User: The target is a bacterial DUF5615 domain-containing protein. What site on it does this nanobody address?

Target sequence: MKFLADMGISLRTVSWLRSVGYDVAHLSEQGLQKLPDHEILIKACAEERIILTIDLDFAQLLAVSGDSLPSVILFRLGNENYHLINQCLTVILSQCQEDLEAGAIISVNNETFRVRRLPI

Starting nanobody: QLQLVESGGGLVQPGGSLRLSCEASGSVSSILLEAWYRQAPGKQRELVAWILSSGVINYADSVKGRFTISRDNAKNTVYLQMNSLRPEDTAIYYCAAVRTVRGRLARHWGKGTPVTVSS

Predicted complex (target, then binder):
Amino acid sequence: MKFLADMGISLRTVSWLRSVGYDVAHLSEQGLQKLPDHEILIKACAEERIILTIDLDFAQLLAVSGDSLPSVILFRLGNENYHLINQCLTVILSQCQEDLEAGAIISVNNETFRVRRLPI
Amino acid sequence: QLQLVESGGGLVQPGGSLRLSCEASGSVSSILLEAWYRQAPGKQRELVAWILSSGVINYADSVKGRFTISRDNAKNTVYLQMNSLRPEDTAIYYCAAVRTVRGRLARHWGKGTPVTVSS
Repeated sequence: MKFLADMGISLRTVSWLRSVGYDVAHLSEQGLQKLPDHEILIKACAEERIILTIDLDFAQLLAVSGDSLPSVILFRLGNENYHLINQCLTVILSQCQEDLEAGAIISVNNETFRVRRLPI
Repeated sequence: QLQLVESGGGLVQPGGSLRLSCEASGSVSSILLEAWYRQAPGKQRELVAWILSSGVINYADSVKGRFTISRDNAKNTVYLQMNSLRPEDTAIYYCAAVRTVRGRLARHWGKGTPVTVSS
């Protein structure tokens, strides 16, 4: 699986994902920190990456478009400490691999998560 | 209905240059992103470069500084200028586009053009 982290996701999470063997891009490392959300979706589609974000706008964009890809993991934790995000990712990646490869939004809240298969 | 036709591949010596072209026809106004991918023998297809309709560009790390993607909107053509070619660049190069179809994103592929870098 390959990931794209937006500006809301710590580079420490990116480094951790890389250390366990994932291909991860971060917008800031590519000089794309100002890329609008709809272009981030197009980029993730072209690069076959799962979006990691704290931005609810991605769920709204996918609902309006009716797209089945890319998959999005949306963190709504109130405290975006990278340790908590990394813990949630460990669980999600172990349990939801088929959903993420098929097309899904995974919303994470208080260490629980909901999986919604795309399109929504 | 979108068609993508690649040209410009061939045999070249290490250190040489080639320019690939991808002409788009049909539903070209719906294109959001155009890209070059490549697939070497026995390897998975990999992204080389892309250009968004807004003009934003990105490159794979392995080709930065050697390859340049560009677009001529009047001709509906995307180019890949490949300089300082290495044997590792030997692959079939595919043009691709991301566009909307009935409000949904879809990726379309060309047939590919072979590039061989060899003495």

Expert: The site is a largely helical surface with adjoining loops. The target's Ile42, Cys45 and Ala46 form a nonpolar patch, bordered by the charged Glu39, Lys43, Glu47 and Glu48 and a loop carrying Gly66 and Asp67. All structures and binding effects here are computed, not measured. Numbering runs sequentially along each chain, without an antibody scheme.

User: In the binder's CDR2, Trp50 rests against the target's Leu32, Lys43 and Glu47 and hydrogen-bonds to Glu47. Which direction does binding move with tyrosine in place of Trp50?

Expert: Downward, in the prediction. Tyrosine hydrogen-bonds to the target's Lys43 and Glu47 and touches Ala46 and Glu47, but gives up packing against its Leu32 and Lys43. The binder's Leu52, Val98 and Leu105 also lose contacts. The added polar bond probably cannot replace the larger ring's coverage.

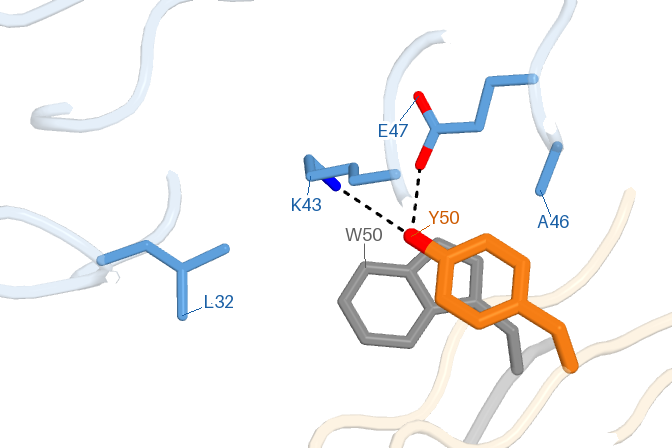
Tyrosine (new, orange) in place of Trp50 (old, gray), with target residues Leu32, Lys43, Ala46 and Glu47 in blue. The close-ups each come from a single predicted structure, whose polar contacts are dashed; the description keeps to bonds found in a majority of the models.

User: Arg107, in CDR3, hydrogen-bonds to the target's Cys45 backbone and lies against Glu48, forming a salt bridge. Should lysine in place of Arg107 be considered a gain-of-binding variant?

Expert: Yes, it is predicted to gain binding. Lysine keeps the hydrogen bond and salt bridge while packing less against Glu48. Its smaller charged tip may fit more easily, though the contacts do not establish that. Lys107 enters the parent sequence, the best design so far, on which each new variant is built.

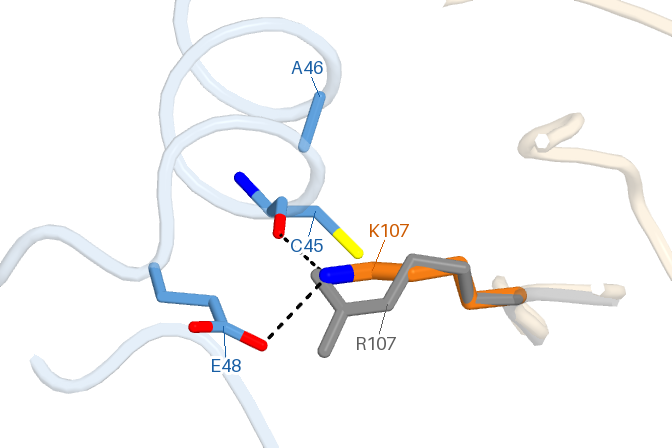
Lysine in place of Arg107, with target Cys45, Ala46 and Glu48.

User: Leu105, also in CDR3, contacts the target's Ile42, Cys45 and Asp67, and its backbone hydrogen-bonds to Asp67. Is phenylalanine in place of Leu105 expected to keep, gain or lose binding?

Expert: It is expected to lose a great deal. No reliable bound arrangement emerges, so its contacts are unknown. The rigid ring may be too bulky for this space.

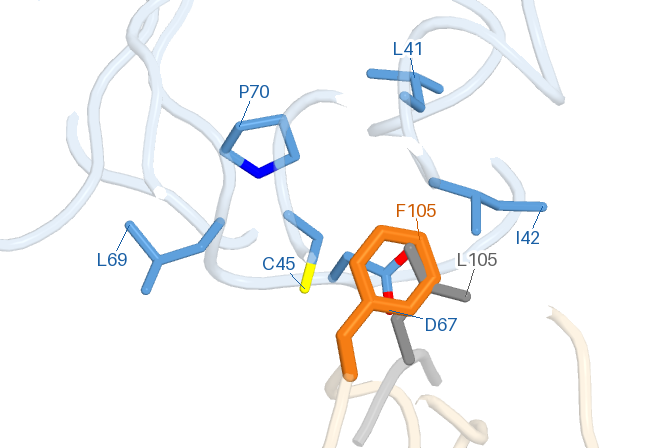
Phenylalanine in place of Leu105, with target Leu41, Ile42, Cys45 and Asp67.

User: At that same spot, rate glutamine in place of Leu105 as positive, negative or null for affinity.

Expert: Strongly negative, by prediction. Again the nanobody cannot be placed with confidence. A polar amide is plausibly a poor partner for the target's Ile42 and Cys45.

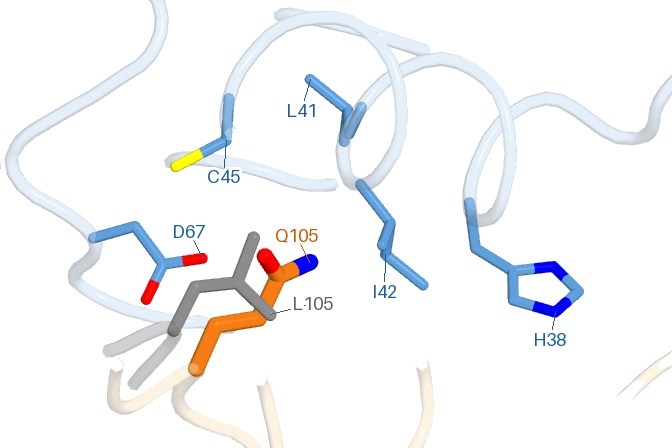
Glutamine in place of Leu105, with target His38, Ile42, Cys45 and Asp67.

User: Ser54, in CDR2, hydrogen-bonds to the target's Glu39. Is isoleucine in place of Ser54 bad news for binding?

Expert: Yes, very bad news for predicted binding, and the modelled complex is uncertain. Isoleucine has no hydroxyl, so it presumably forfeits that bond while setting a greasy branch beside a charge.

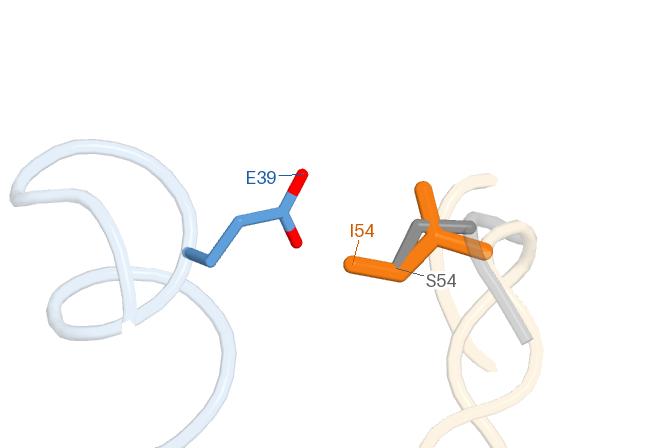
Isoleucine in place of Ser54, with target Glu39.

User: Ser30, in CDR1, has no consistent contact with the target. Is the variant with threonine in place of Ser30 worse at binding than the parent sequence?

Expert: No, it is predicted to be better, and Thr30 is carried forward. Threonine makes no consistent contact either. Elsewhere, the binder's Val56 now meets the target's Leu35, while its Lys107 loses the hydrogen bond to target Cys45. An indirect effect on loop shape is possible, but the contacts leave the gain unexplained.

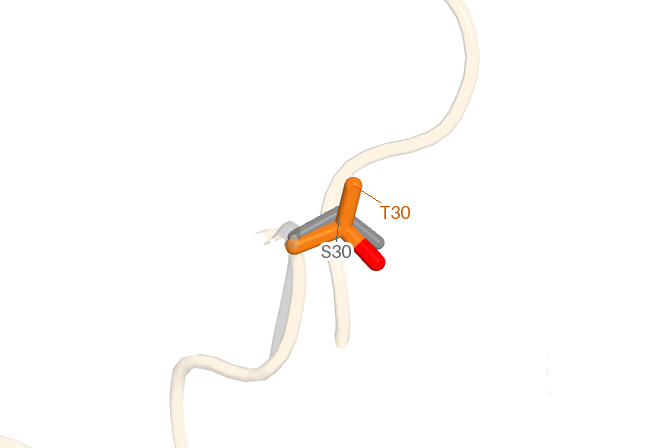
Threonine in place of Ser30, with no target residue near enough to draw.

User: Leu52, in CDR2, leans on the target's Glu39 and Ile42. Which way does binding move with proline in place of Leu52?

Expert: Sharply downward, as computed, with no dependable placement on the target. Proline lacks leucine's reach and constrains the backbone, so it may both uncover Ile42 and distort CDR2.

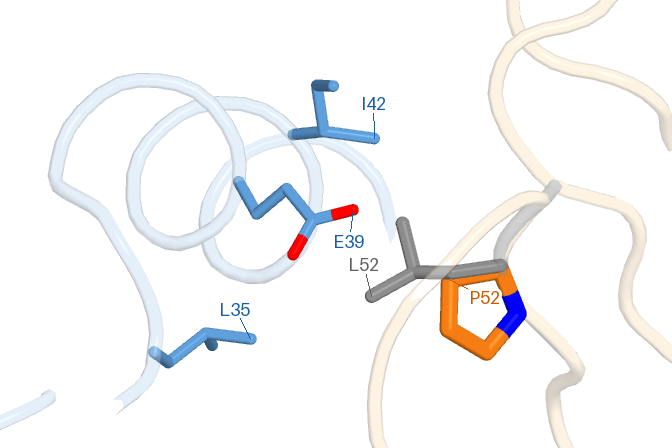
Proline in place of Leu52, laid onto the parent's pose, with target Leu35, Glu39 and Ile42.

User: The binder's own Leu32, in CDR1, touches the target's Ile42. Does tryptophan in place of Leu32 count as a gain of binding?

Expert: No, a large loss is predicted. Tryptophan still reaches Ile42, but the binder's Leu105 comes off the target's Cys45. The big ring may disturb the neighboring fit.

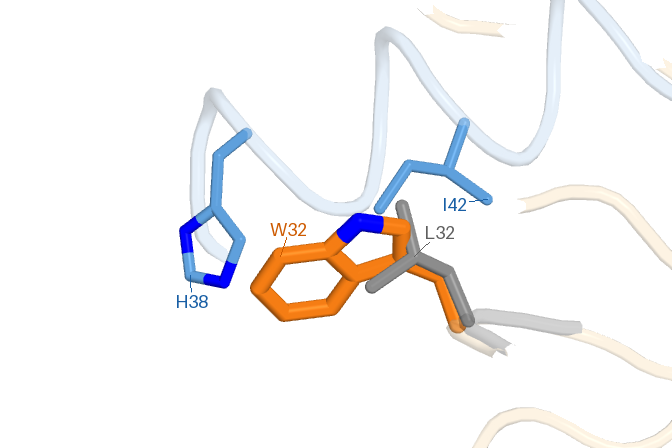
Tryptophan in place of the binder's Leu32, with target Ile42.

User: In the current parent sequence, Leu105 contacts the target's Cys45 and Asp67, with its backbone bonded to Asp67. Should asparagine in place of Leu105 keep, gain or lose binding?

Expert: It is expected to lose heavily. Asparagine keeps the Asp67 contacts and even adds a side-chain hydrogen bond there, but neither it nor the binder's Val98 packs against Cys45. Nonpolar coverage seems to matter more here than an extra polar bond.

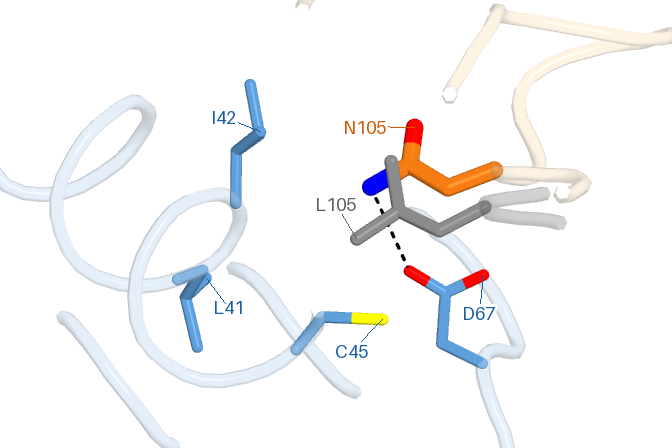
Asparagine in place of Leu105, with target Leu41, Ile42, Cys45 and Asp67.

User: Leu33, in CDR1, sits against the target's Ile42 and Ala46. How does valine in place of Leu33 rate for affinity?

Expert: Very negative, the prediction says, and no trustworthy complex forms in the model. Valine is nonpolar too, but it is shorter and branches nearer the backbone, so it may fall short of the patch.

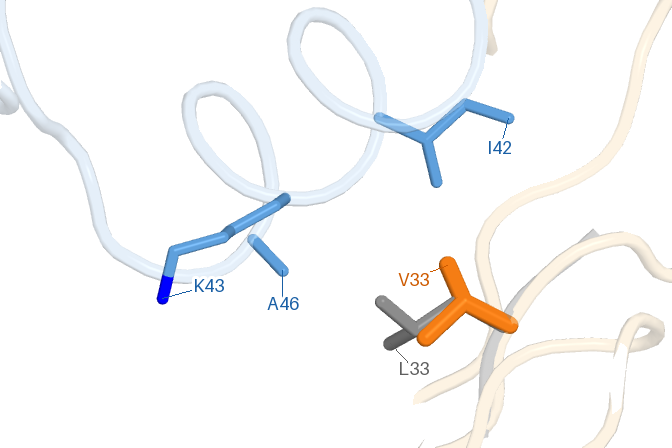
Valine in place of Leu33, laid onto the parent's pose, with target Ile42, Lys43 and Ala46.

User: Back at the neighboring contact with target Ile42, is threonine in place of the binder's Leu32 bad news?

Expert: Yes, modelled binding is far worse. Threonine still touches Ile42, but the nanobody shifts: its Val56 leaves the target's Leu35, and its Val98 leaves Ile42 and Cys45. A smaller, more polar side chain probably seats the binder less well.

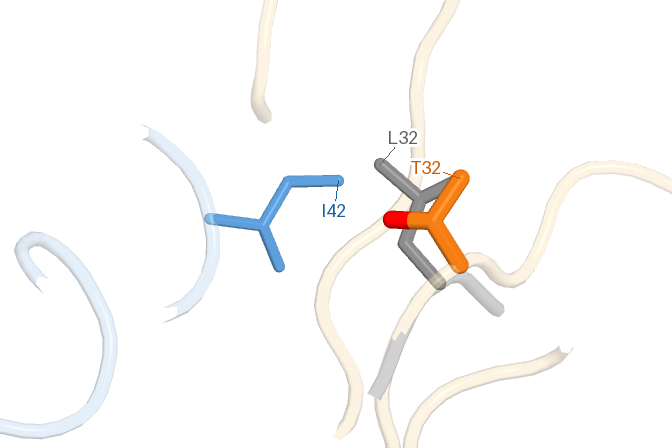
Threonine in place of the binder's Leu32, with target Ile42.

User: Now that the binder carries Thr30, is glutamine in place of Leu105, at the contact with target Cys45 and Asp67, worse than the parent sequence?

Expert: Yes, it is again predicted to be much worse. This time the contacts can be read: glutamine keeps the backbone bond and packing with Asp67 but misses Cys45, and the binder's Val98 loses the target's Ile42. As with asparagine, holding Asp67 appears insufficient.

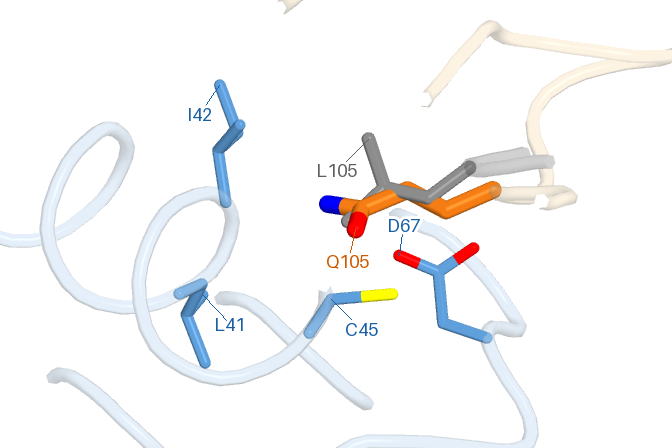
Glutamine in place of Leu105, with target Leu41, Ile42, Cys45 and Asp67.

User: Asn58, in CDR2, only grazes the target's Gln30, Lys43 and Glu47. Where does binding go with leucine in place of Asn58?

Expert: Upward, by prediction, so Leu58 joins the parent sequence. Leucine settles against Gln30, and the binder's Lys107 gains packing with the target's Glu48. A nonpolar side chain can lie along the carbon stretch of a glutamine, which may turn a loose edge into a snug one.

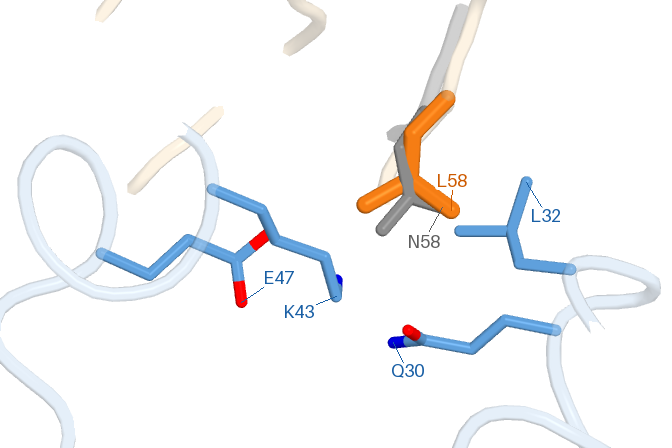
Leucine in place of Asn58, with target Gln30, Leu32, Lys43 and Glu47.

User: Is phenylalanine in place of Leu33, which covers the target's Ile42 and Ala46, a gain-of-binding change?

Expert: No, computed binding falls steeply, and the binder's position is unresolved. The ring may crowd the helix. Together with valine, this suggests a narrow tolerance for size and shape.

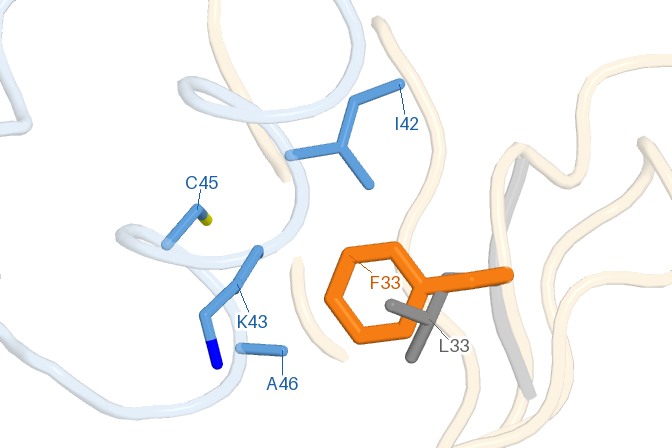
Phenylalanine in place of Leu33, laid onto the parent's pose, with target Ile42, Lys43, Cys45 and Ala46.

User: Would isoleucine in place of the binder's Leu32, against target Ile42, keep, gain or lose binding?

Expert: It is expected to lose by a wide margin. Isoleucine maintains that contact, but the binder's Val98 and Lys107 lose their packing with the target's Ile42 and Glu48, respectively. Since leucine and isoleucine are isomers, the position of the branch is the likely issue.

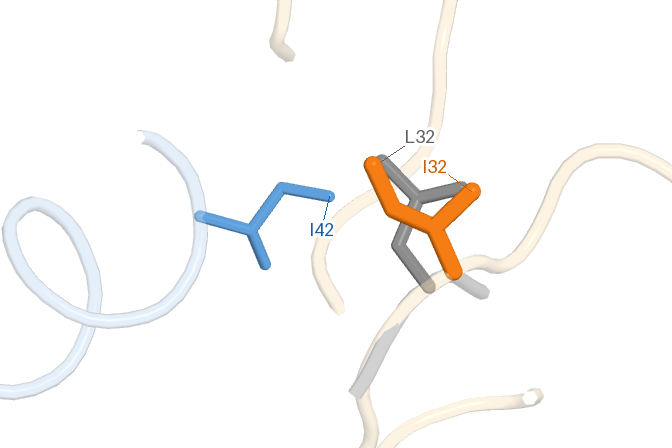
Isoleucine in place of the binder's Leu32, with target Ile42.

User: The binder's Trp50 now lies against the target's Leu32 and Lys43 and hydrogen-bonds to Glu47. Rate leucine in place of Trp50 for affinity.

Expert: Strongly negative, as modelled. Leucine merely brushes Lys43 and Glu47, and its side chain cannot hydrogen-bond. Like tyrosine, it seems too small to span the surface that tryptophan covers.

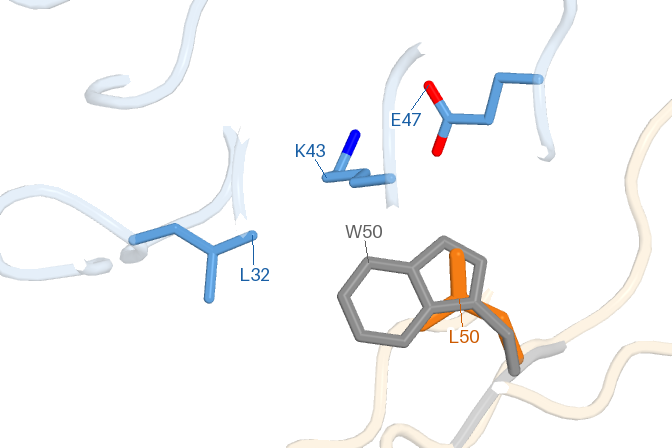
Leucine in place of Trp50, with target Leu32, Lys43 and Glu47.

User: The binder's Leu58 rests on the target's Gln30. Is arginine in place of Leu58 bad news?

Expert: Yes, the predicted loss is large. Arginine hydrogen-bonds to the Gln30 backbone and contacts the target's Gln30 and Leu32, but brings a positive charge near its Lys43. The binder's Trp50, Val56 and Lys107 lose packing with the target's Leu32, Leu35 and Glu48, respectively. Disturbed neighbors may be the cost, perhaps compounded by repulsion.

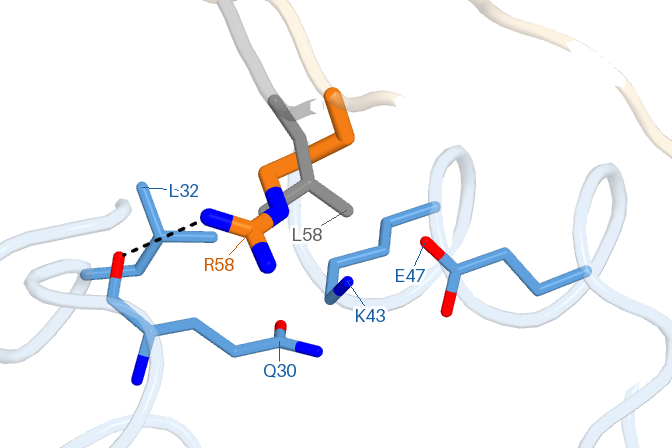
Arginine in place of Leu58, with target Gln30, Leu32, Lys43 and Glu47.

User: At that same Gln30 contact, is glutamine in place of Leu58 worse than the parent sequence?

Expert: Yes, far worse in the prediction. Glutamine makes the same backbone bond and packing as arginine, and the binder's Trp50 and Lys107 again lose packing with target Leu32 and Glu48. Glutamine is uncharged, so repulsion cannot explain both results. More plausibly, long polar side chains here intrude on Trp50's contact.

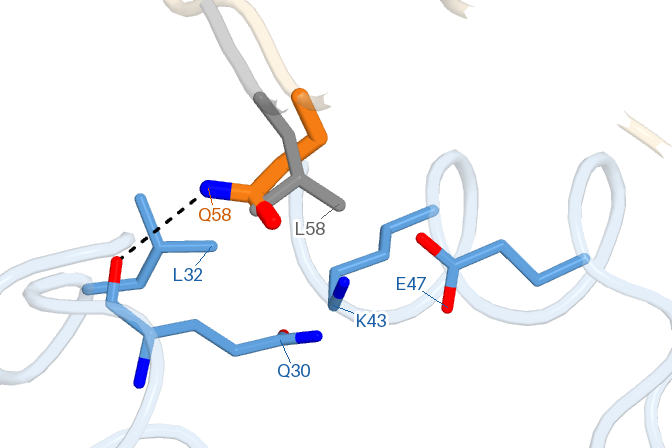
Glutamine in place of Leu58, with target Gln30, Leu32, Lys43 and Glu47.

User: Gly103, in CDR3, makes only glancing contact with the target's Ser65. Which direction does binding move with serine in place of Gly103?

Expert: Predicted binding stays about flat, so the parent sequence keeps glycine. Serine hydrogen-bonds to the Ser65 backbone and the binder's Arg104 gains contact with target Asp67, but its Val56 loses target Leu35. These effects may roughly cancel.

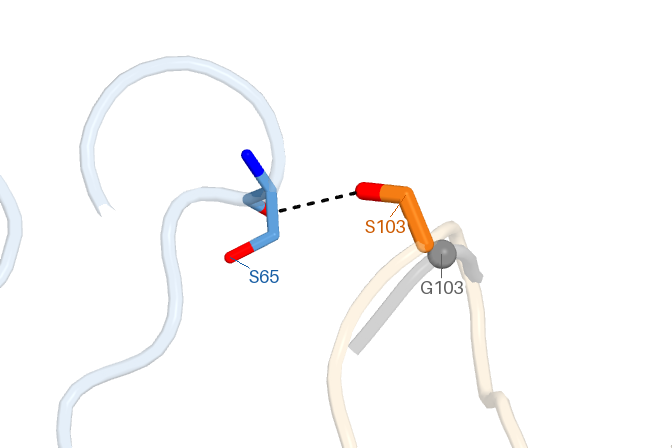
Serine in place of Gly103, with target Ser65.

User: Which design comes out best overall?

Expert: The one with threonine in place of Ser30, leucine in place of Asn58 and lysine in place of Arg107. It is predicted to bind far better than the starting nanobody, with a confidently modelled interface.

Its sequence: QLQLVESGGGLVQPGGSLRLSCEASGSVSTILLEAWYRQAPGKQRELVAWILSSGVILYADSVKGRFTISRDNAKNTVYLQMNSLRPEDTAIYYCAAVRTVRGRLAKHWGKGTPVTVSS

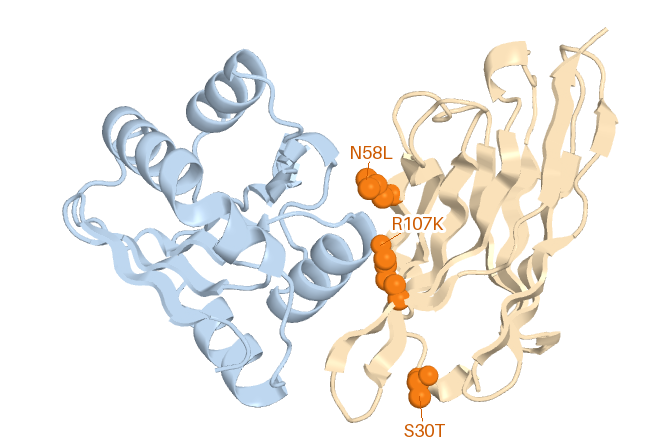
The whole final complex, with the target pale blue, the binder pale orange and side chains that differ from the start as orange spheres.

User: What does this target want from a binder?

Expert: The predictions favor closely fitted nonpolar coverage of the target's Ile42, Cys45 and Ala46, supplied by the binder's Leu32, Leu33, Leu52, Val98 and Leu105. At those leucines, every replacement tried fares much worse, whether larger, smaller, more polar or differently branched.

Around that core, they favor the broad ring of Trp50, bonded to target Glu47, and the small hydroxyl side chain of Ser54 at target Glu39. Nonpolar Leu58 suits target Gln30, and positive Lys107 pairs with target Glu48. The binder's Thr30 seems to help indirectly. Its Tyr37, Leu47, Val56 and Arg104 also make contacts, though, like Val98, they are not varied here.

The predictions argue against shrinking binder position 50, proline at 52, a bulky nonpolar group at 54 and long polar side chains at 58. They also disfavor trading packing for hydrogen bonds: new bonds at positions 50, 58 and 105 all accompany weaker predicted binding when nonpolar contacts are lost in exchange.